# Substitutions in an antibody Fv modelled against a bacterial ClpX-type ZB domain-containing protein

The binder covers a mostly helical, acid-rich surface of a bacterial ClpX-type ZB domain-containing protein, together with neighbouring loops and part of a strand. It is an antibody Fv, with a heavy and a light variable domain. All structures and binding outcomes here come from computational prediction, not laboratory measurement.

Target sequence: MKSREEVVEEMQKVVAQMKIDDINDNPDSENEYFQCDACGQDACLAGSIQYGHYRLCNDCVLLAEVGFELKQLNNIEELIDKMEDKRLEADCEFLRRQESSQKN

Starting Fv: VH: QITLKESGPTLVKPTQTLTLTCTFSGFSEDSANPSISWIRQPPGKALEWLALILSEDLVLNNPSLKSRLTVTKDTSKNQVVLTMTNMDPVDTATYYCARKGPKGRFDYWGQGTLVTVSS VL: DIQMTQSPSSLSTSVGDRVTITCRASQGINNYLAWYQQKPGKAPKLLIYEASYLQSGVASRFSGSGSGTDFTFTISSLQPEDVATYFCQQGYSFPLTFGQGTKLEIK

Computed backbone of the complex, before any changes:
Amino acid sequence: MKSREEVVEEMQKVVAQMKIDDINDNPDSENEYFQCDACGQDACLAGSIQYGHYRLCNDCVLLAEVGFELKQLNNIEELIDKMEDKRLEADCEFLRRQESSQKN
Amino acid sequence: QITLKESGPTLVKPTQTLTLTCTFSGFSEDSANPSISWIRQPPGKALEWLALILSEDLVLNNPSLKSRLTVTKDTSKNQVVLTMTNMDPVDTATYYCARKGPKGRFDYWGQGTLVTVSS
Amino acid sequence: DIQMTQSPSSLSTSVGDRVTITCRASQGINNYLAWYQQKPGKAPKLLIYEASYLQSGVASRFSGSGSGTDFTFTISSLQPEDVATYFCQQGYSFPLTFGQGTKLEIK
Repeated sequence: MKSREEVVEEMQKVVAQMKIDDINDNPDSENEYFQCDACGQDACLAGSIQYGHYRLCNDCVLLAEVGFELKQLNNIEELIDKMEDKRLEADCEFLRRQESSQKN
Repeated sequence: QITLKESGPTLVKPTQTLTLTCTFSGFSEDSANPSISWIRQPPGKALEWLALILSEDLVLNNPSLKSRLTVTKDTSKNQVVLTMTNMDPVDTATYYCARKGPKGRFDYWGQGTLVTVSS
Repeated sequence: DIQMTQSPSSLSTSVGDRVTITCRASQGINNYLAWYQQKPGKAPKLLIYEASYLQSGVASRFSGSGSGTDFTFTISSLQPEDVATYFCQQGYSFPLTFGQGTKLEIK
């Protein structure tokens, strides 16, 4: 049974090589950009994968594929939702910090 | 198979505290801790988002109601509880709980419970 | 706060007609827009998510389009059971907000 660390290391190599392969097959893919449906960042098409109607950048593909391999994700929407929750969490912490400062 | 249901009192006097419980079921084992929102609708008026409790129990409250709201989650009981203090007749509304899905949509809703705030 | 403004506020039309409702966000929300149908005494029902995707189990006569700030909801051929109030909702930023609604009636 592979450890979590072994899965991550192996998947890093596979996902990184996929991006290299995409660039070799279509060099324009490195310069064509889209907004990642998981992290919200602009990223190039090289190494991206479409899951249903969502497209994820190479970095988020790694997160998705590790999550699937470790059986921590059942579907891509769970990853998208978790990453969106992190953004909302950061907004909430900022507001709480400002409210606490004002009450003092 | 996924369901949400609101329960609690239907009549509250001004200044009293409202406590509503949302009971949820049918989520898969790996997704058994959903992000749940409370949303209300005064009769004949627009929906108003009240609060969201995330899977890690962090709560986002609508700033217009910030000090009046408390939301807690007990995942072992599949329950989310809203507490709203100092009720006023303007708070008369149907109160819903709903599951937040990706991109901020609400894909599952409870049936709602009408809460009337009256002397 | 992102304000969601719907137009028209009410609409009366005939069975079989094409219905168009618009929703405008006060600032960009990308495609974080949902459309709901609500019948009297019932909870809202999600029809369209991410501006243009049809929720499972929803009739194909319903559709949505738009991105950024300007969004359109369409019923291609109005049916009697479509009498309801329709709301848009942004899911992009805190606090989450809803449009005021469009009440749809049959002549």

Binder residues carry the prefix H: (heavy) or L: (light), and target residues have none. Numbering runs sequentially along each chain and follows no antibody scheme.

In the starting complex, the heavy-chain loops lie along the helical stretch from E77 to R96, while CDR-L2 meets H53 and Y54. Each step modifies the reference, meaning the best design so far, and is compared with it.

## 1. H:D30E

H:D30, in CDR-H1, only grazes K71. In the H:D30E variant, the predicted hold on the target is essentially unchanged, and the starting design remains the reference. The longer glutamate rests against Q72 and L73 and forms a salt bridge with K82. The cost of ordering and desolvating a flexible acid may offset these contacts.

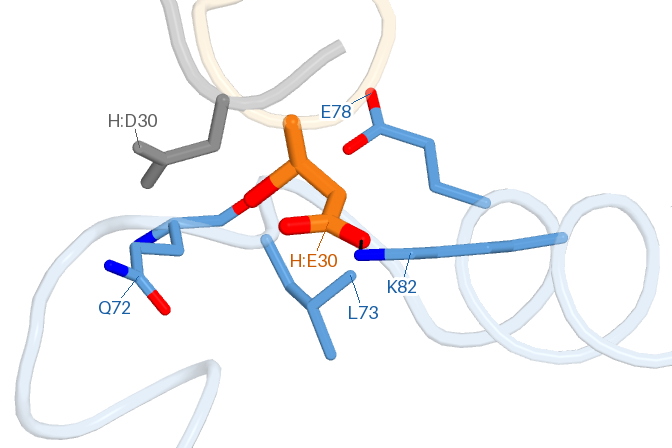
H:D30E near Q72, L73, E78 and K82, with the old binder superposed on the new pose, the old side chain gray, the new one orange and target residues blue. In every panel, a dashed line is a polar contact in that particular model; the text goes by what most predictions agree on, which may be fewer bonds.

## 2. H:K100R

H:K100, in CDR-H3, forms salt bridges with D81, E84 and D85. Our calculations indicate that H:K100R disfavors complex formation, and the change is dropped. The variant cannot be placed reliably on the target, so its contacts are unknown. Since arginine keeps the charge, the size or geometry of lysine's ammonium group probably matters too.

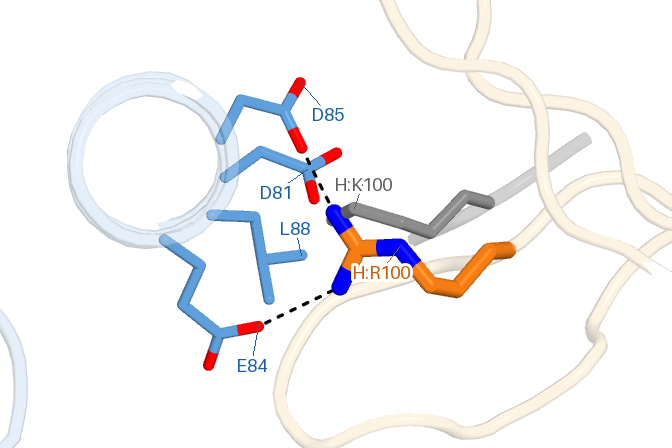
H:K100R with target residues D81, E84, D85 and L88.

## 3. H:E56S

H:E56, in CDR-H2, has no consistent contact with the target. According to the model, H:E56S likely enhances binding greatly, and the variant becomes the reference. Serine sits against E89 and hydrogen-bonds to it. The gain plausibly combines this bond with the removal of a negative charge near an acidic helix, since repulsion needs no direct contact.

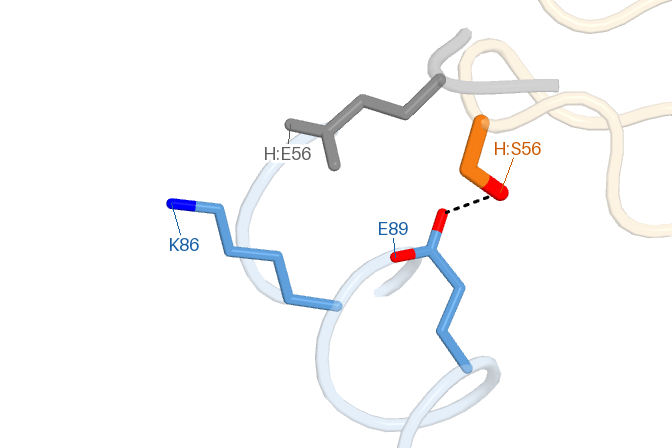
H:E56S with target residues K86 and E89.

## 4. H:D30Y and L:Y53Q

H:D30 lightly brushes K71, Q72 and K82, while L:Y53 in CDR-L2 lies against the target's H53. With H:D30Y and L:Y53Q together, predicted engagement persists at about the same level, and neither is kept. The new tyrosine contacts Q72, the glutamine maintains contact with H53, and H:P102 picks up I80. Both positions appear tolerant, although opposing effects could cancel.

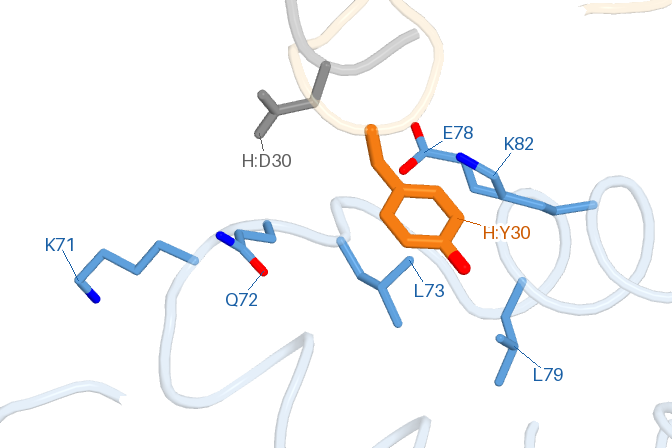
H:D30Y with target residues K71, Q72, L73, E78, L79 and K82.

## 5. H:P102L

H:P102, in CDR-H3, rests on E77 and D81. We rate H:P102L a large predicted loss for binding, and proline stays. Leucine touches E77, I80 and D81, and H:K103 gains a salt bridge to D37. However, the hydrogen bond from H:S35 to D85 and the salt bridge from H:R105 to E77 disappear. The compact, rigid proline may hold the loop in a shape that supports these polar contacts.

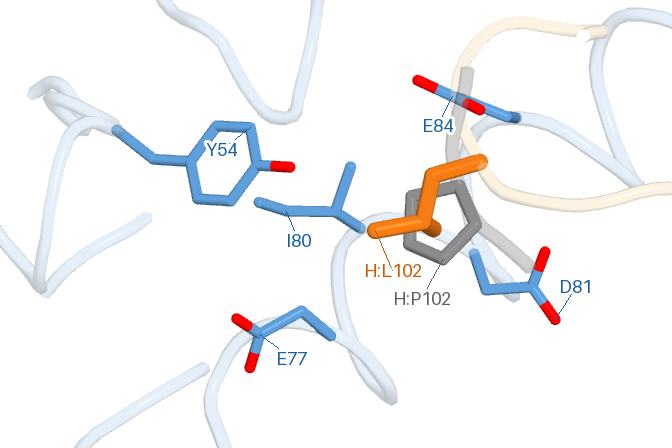
H:P102L with target residues Y54, E77, I80, D81 and E84.

## 6. L:Y53H

L:Y53 leans against the target's H53. In the L:Y53H variant, the modelled hold on the target is about the same, so the reference stands. The new histidine keeps the contact, as glutamine does in step 4, suggesting that it does not specifically require tyrosine.

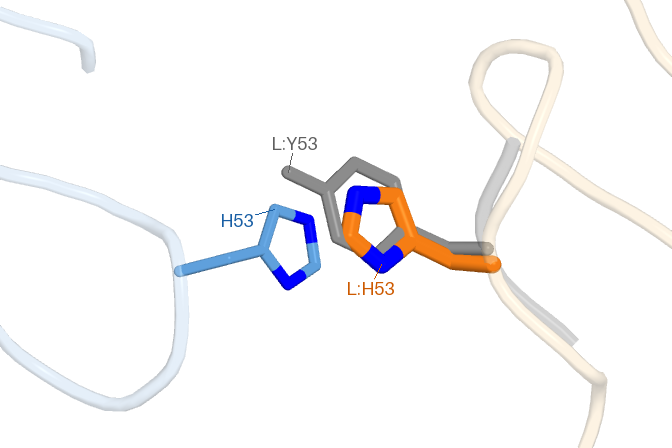
L:Y53H with target residue H53.

## 7. H:K100I

In the current reference, H:K100 pairs with D81 and D85. Calculations indicate that H:K100I strongly disfavors complex formation, and lysine is retained. No dependable binding geometry emerges. A branched hydrocarbon cannot replace the salt bridges and would probably leave the target's carboxylates partly buried without a countercharge.

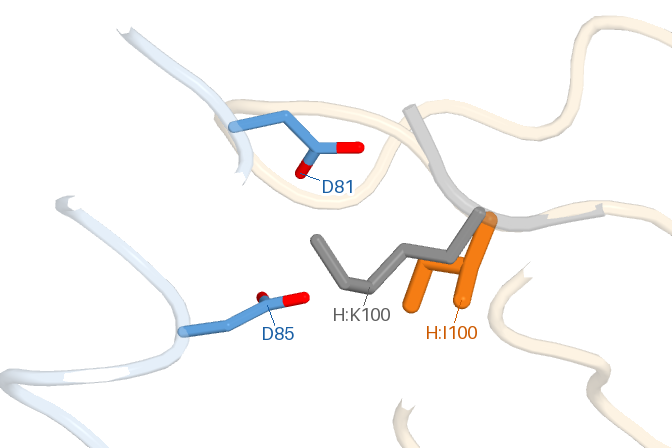
H:K100I with target residues D81 and D85, the variant superposed on the earlier design's pose.

## 8. H:S35N and L:E50T

H:S35 in CDR-H1 hydrogen-bonds to D85, and L:E50 in CDR-L2 lies against Y54 and hydrogen-bonds to it. The model suggests that H:S35N with L:E50T has little net effect on binding, and neither is carried forward.

Asparagine preserves the bond to D85, whereas threonine scarcely reaches H53 and Y54. H:K100 exchanges D85 for E84 as a salt-bridge partner, H:K103 trades packing against E84 for packing and ion pairing with D37, and H:L54 loses E89. These gains and losses may roughly balance.

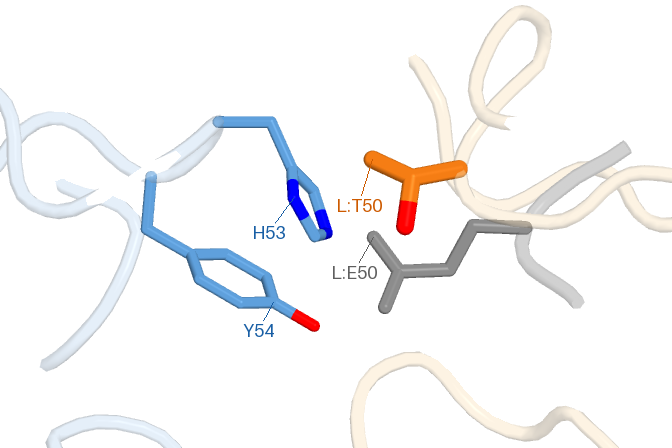
L:E50T with target residues H53 and Y54.

## 9. H:K103R

H:K103, in CDR-H3, meets E84 through packing, a salt bridge and a backbone hydrogen bond. Predicted engagement intensifies with H:K103R, which joins H:E56S in the reference.

Arginine keeps the backbone bond, forms salt bridges with both D37 and E84, and hydrogen-bonds to the backbone of D37. Its broad guanidinium group can serve several acceptors at once, which apparently outweighs the proximity of the positively charged R87. The same substitution fares differently in step 2, so the choice between these bases depends on the site.

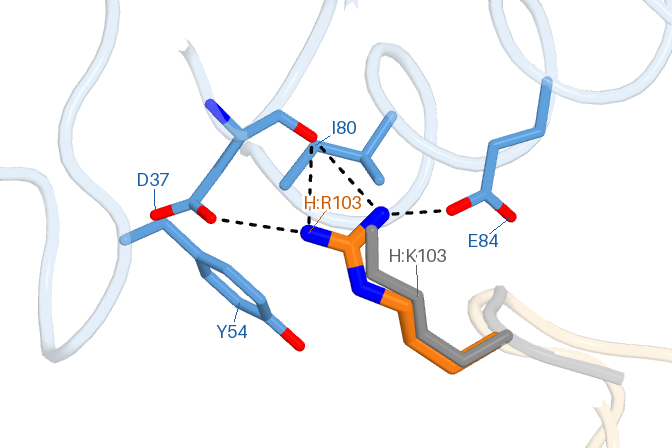
H:K103R with target residues D37, Y54, I80 and E84.

## 10. H:S31Y and H:R103E

H:S31 in CDR-H1 makes marginal contact with E78, while H:R103 links D37 and E84. We count H:S31Y with H:R103E as a large loss in predicted binding, and both are discarded.

Tyrosine settles against E78, and H:P102 gains I80. Glutamate retains the backbone bond to E84 but loses both salt bridges and brings a negative charge close to that residue. Charge reversal is a chemically plausible cause, though this step does not separate the two changes.

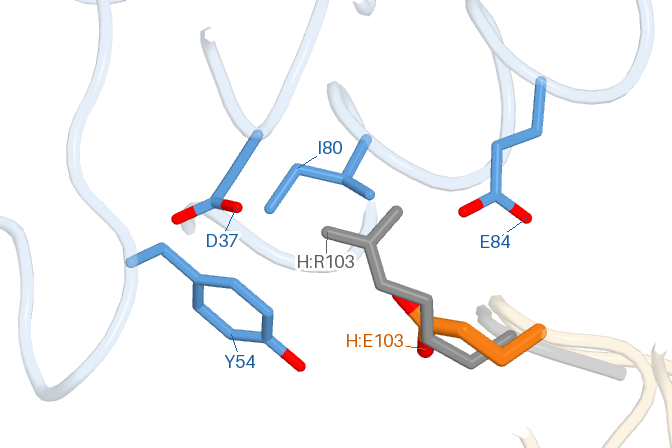
H:R103E with target residues D37, Y54, I80 and E84.

## 11. H:L54H

H:L54, in CDR-H2, lies across D85 and E89. In the H:L54H variant, the computed hold on the target is weaker, and leucine stays.

Histidine contacts D81, K82 and D85, hydrogen-bonding to the last, and the binder shifts. H:L58 gains K86, H:L60 gains E89 and H:P102 gains I80. Meanwhile H:D30 leaves Q72, and the hydrogen bonds from H:S35 to D85 and H:S56 to E89 break. The new local bond seems to come at the expense of a better overall fit.

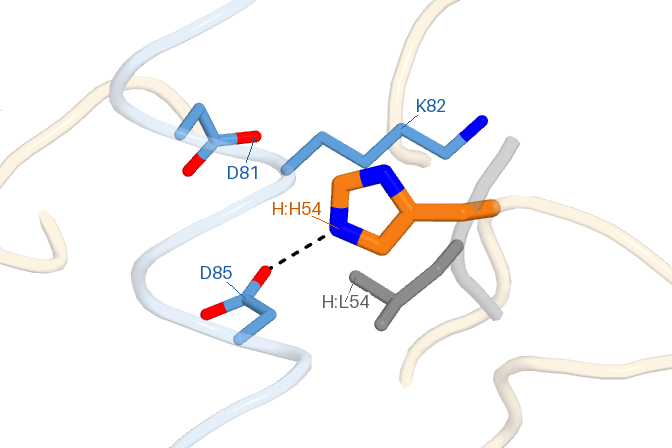
H:L54H with target residues D81, K82 and D85, the old binder superposed on the new pose.

## 12. L:F94Y

L:F94, in CDR-L3, makes a nonpolar contact with L88. Our calculations indicate that L:F94Y is roughly neutral toward complex formation, and it is not adopted. Tyrosine meets L88 too, so the shared aromatic ring probably supplies the contact, with little contribution from the hydroxyl.

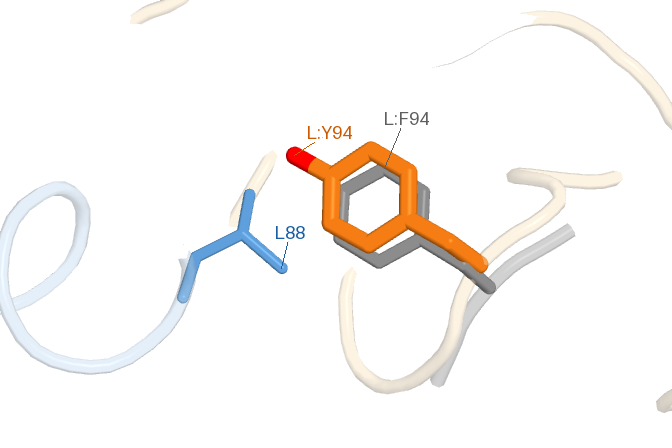
L:F94Y with target residue L88.

## 13. H:L54Y

H:L54 contacts D85 and E89 in the reference. According to the model, H:L54Y likely diminishes binding sharply, and it is rejected. Tyrosine touches the same residues, but H:L60 loses L88 and H:R103 loses its bond to the D37 backbone. Together with step 11, this suggests that a rigid ring fits here less well than leucine and disturbs contacts elsewhere.

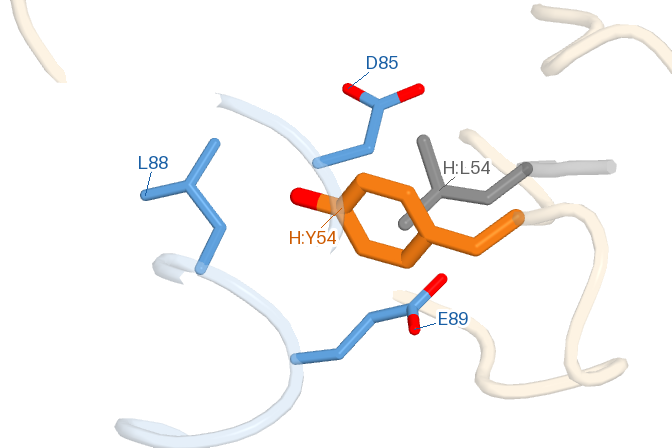
H:L54Y with target residues D85, L88 and E89.

## 14. H:D30T and H:L58F

H:D30 now rests against Q72, and H:L58 in CDR-H2 against E89 and C92. With H:D30T and H:L58F, modelled engagement intensifies, and both enter the reference.

Threonine lies along Q72, L73 and N74, hydrogen-bonds to N74 and E78, and makes a backbone hydrogen bond to K82. Phenylalanine keeps leucine's partners, while H:L54 loses contact with E89. The new hydrogen bonds could explain the gain, but so could a broader aromatic face on the helix, and neither change is tested alone.

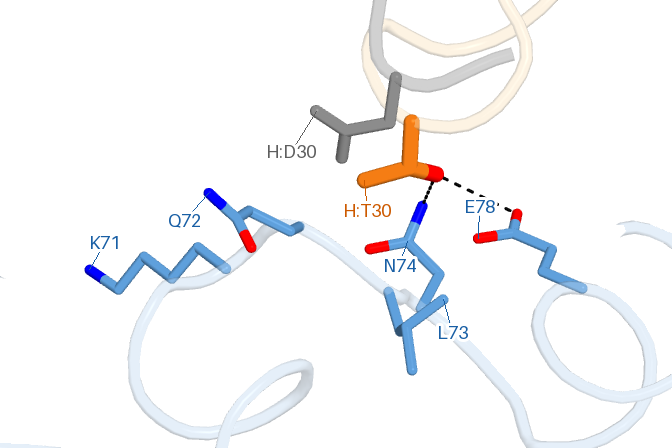
H:D30T with target residues K71, Q72, L73, N74 and E78.

## 15. H:T30S

H:T30 touches Q72, L73 and N74 and has hydrogen bonds to N74, E78 and K82. We judge H:T30S about neutral for predicted binding, and threonine remains. Serine keeps the hydrogen bonds but packs only against L73. Threonine's methyl group therefore seems dispensable, with either small hydroxyl side chain able to support the network.

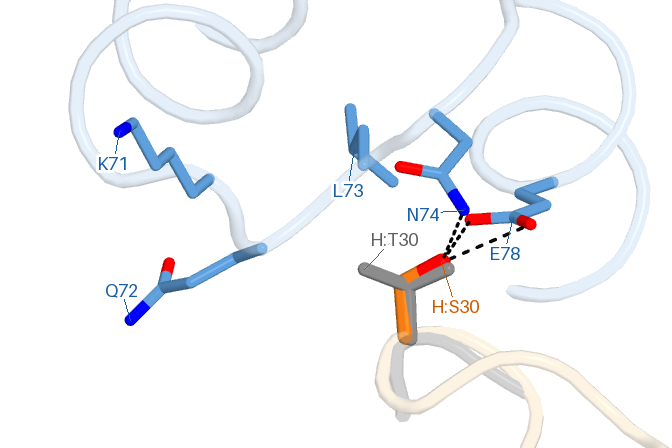
H:T30S with target residues K71, Q72, L73, N74 and E78.

## 16. H:R105S

H:R105, in CDR-H3, forms a salt bridge with E77. In the H:R105S variant, the predicted hold on the target is weaker, and arginine is kept. Serine makes no persistent contact, presumably because it has neither the reach nor the charge to pair with E77.

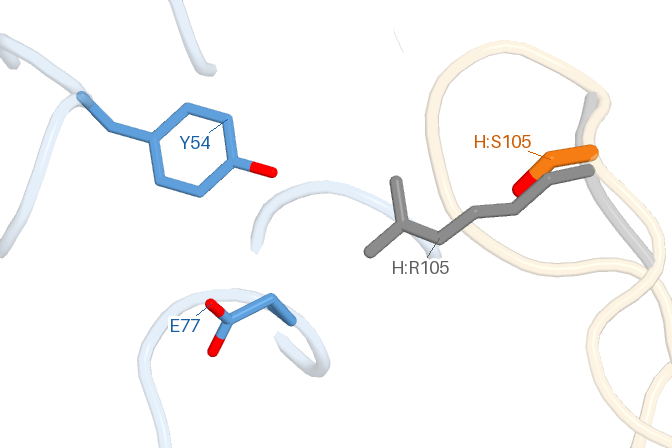
H:R105S with target residues Y54 and E77.

## 17. H:K100N and H:P102K

H:K100 bridges D81 and D85, while H:P102 sits against E77 and D81. Calculations indicate that H:K100N with H:P102K strongly disfavors complex formation, and the reference stands. The placement of the variant is too uncertain to assign contacts. Because the loop's net charge is conserved, the result suggests that charge position, loop shape or both matter, although the two changes cannot be weighed separately.

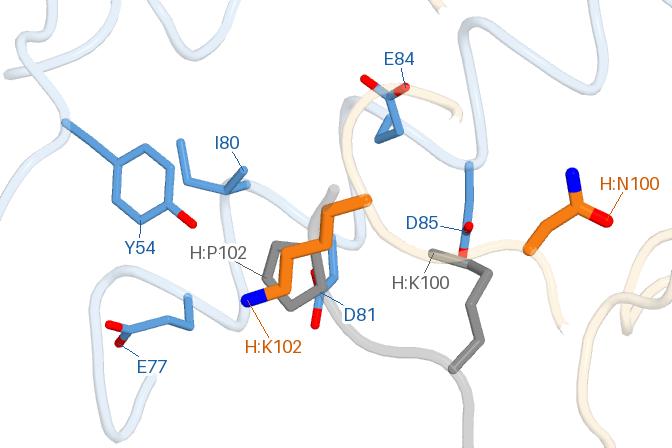
H:K100N and H:P102K with target residues Y54, E77, I80, D81, E84 and D85.

## Final design

The best design is that of step 14, which carries H:D30T, H:E56S, H:L58F and H:K103R with an unaltered light chain. Its predicted binding is far better than that of the start, and its interface is modelled with confidence.

Final Fv: VH: QITLKESGPTLVKPTQTLTLTCTFSGFSETSANPSISWIRQPPGKALEWLALILSSDFVLNNPSLKSRLTVTKDTSKNQVVLTMTNMDPVDTATYYCARKGPRGRFDYWGQGTLVTVSS VL: DIQMTQSPSSLSTSVGDRVTITCRASQGINNYLAWYQQKPGKAPKLLIYEASYLQSGVASRFSGSGSGTDFTFTISSLQPEDVATYFCQQGYSFPLTFGQGTKLEIK

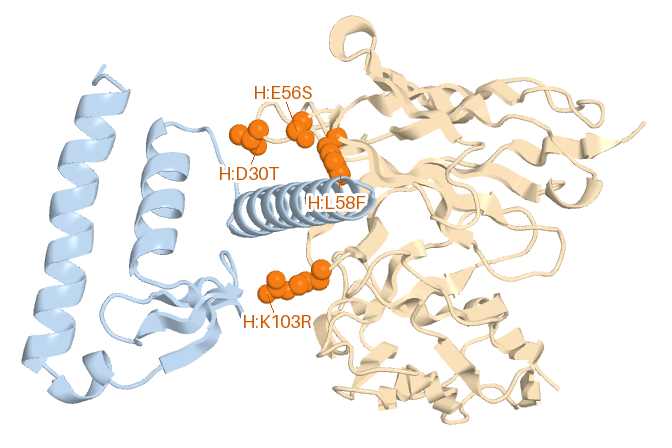
The whole final complex, with the target pale blue, the binder pale orange and side chains that differ from the start as orange spheres.

## What the predictions favor

The predictions favor precisely placed positive charges in CDR-H3: lysine at H:100 for D81 and D85, arginine at H:103 spanning D37 and E84, and arginine at H:105 for E77. Proline at H:102 probably helps shape this loop.

Around that core, the preferred design uses small hydrogen-bonding side chains: serine at H:56 for E89, serine at H:35 for D85, and threonine or serine at H:30 for N74 and E78. Nonpolar side chains cover the helix, with H:L54 on D85, H:F58 on E89 and C92, and H:L60 and L:F94 on L88. The light-chain positions examined appear tolerant, but none of their variants improves predicted binding.

The predictions argue against glutamate at H:56 and probably H:103, aromatic rings at H:54, replacement of H:K100 or H:P102, and shortening H:R105 to serine. Added contacts are not sufficient in themselves: a side chain should suit its patch of the target while leaving the surrounding salt bridges and hydrogen bonds in place.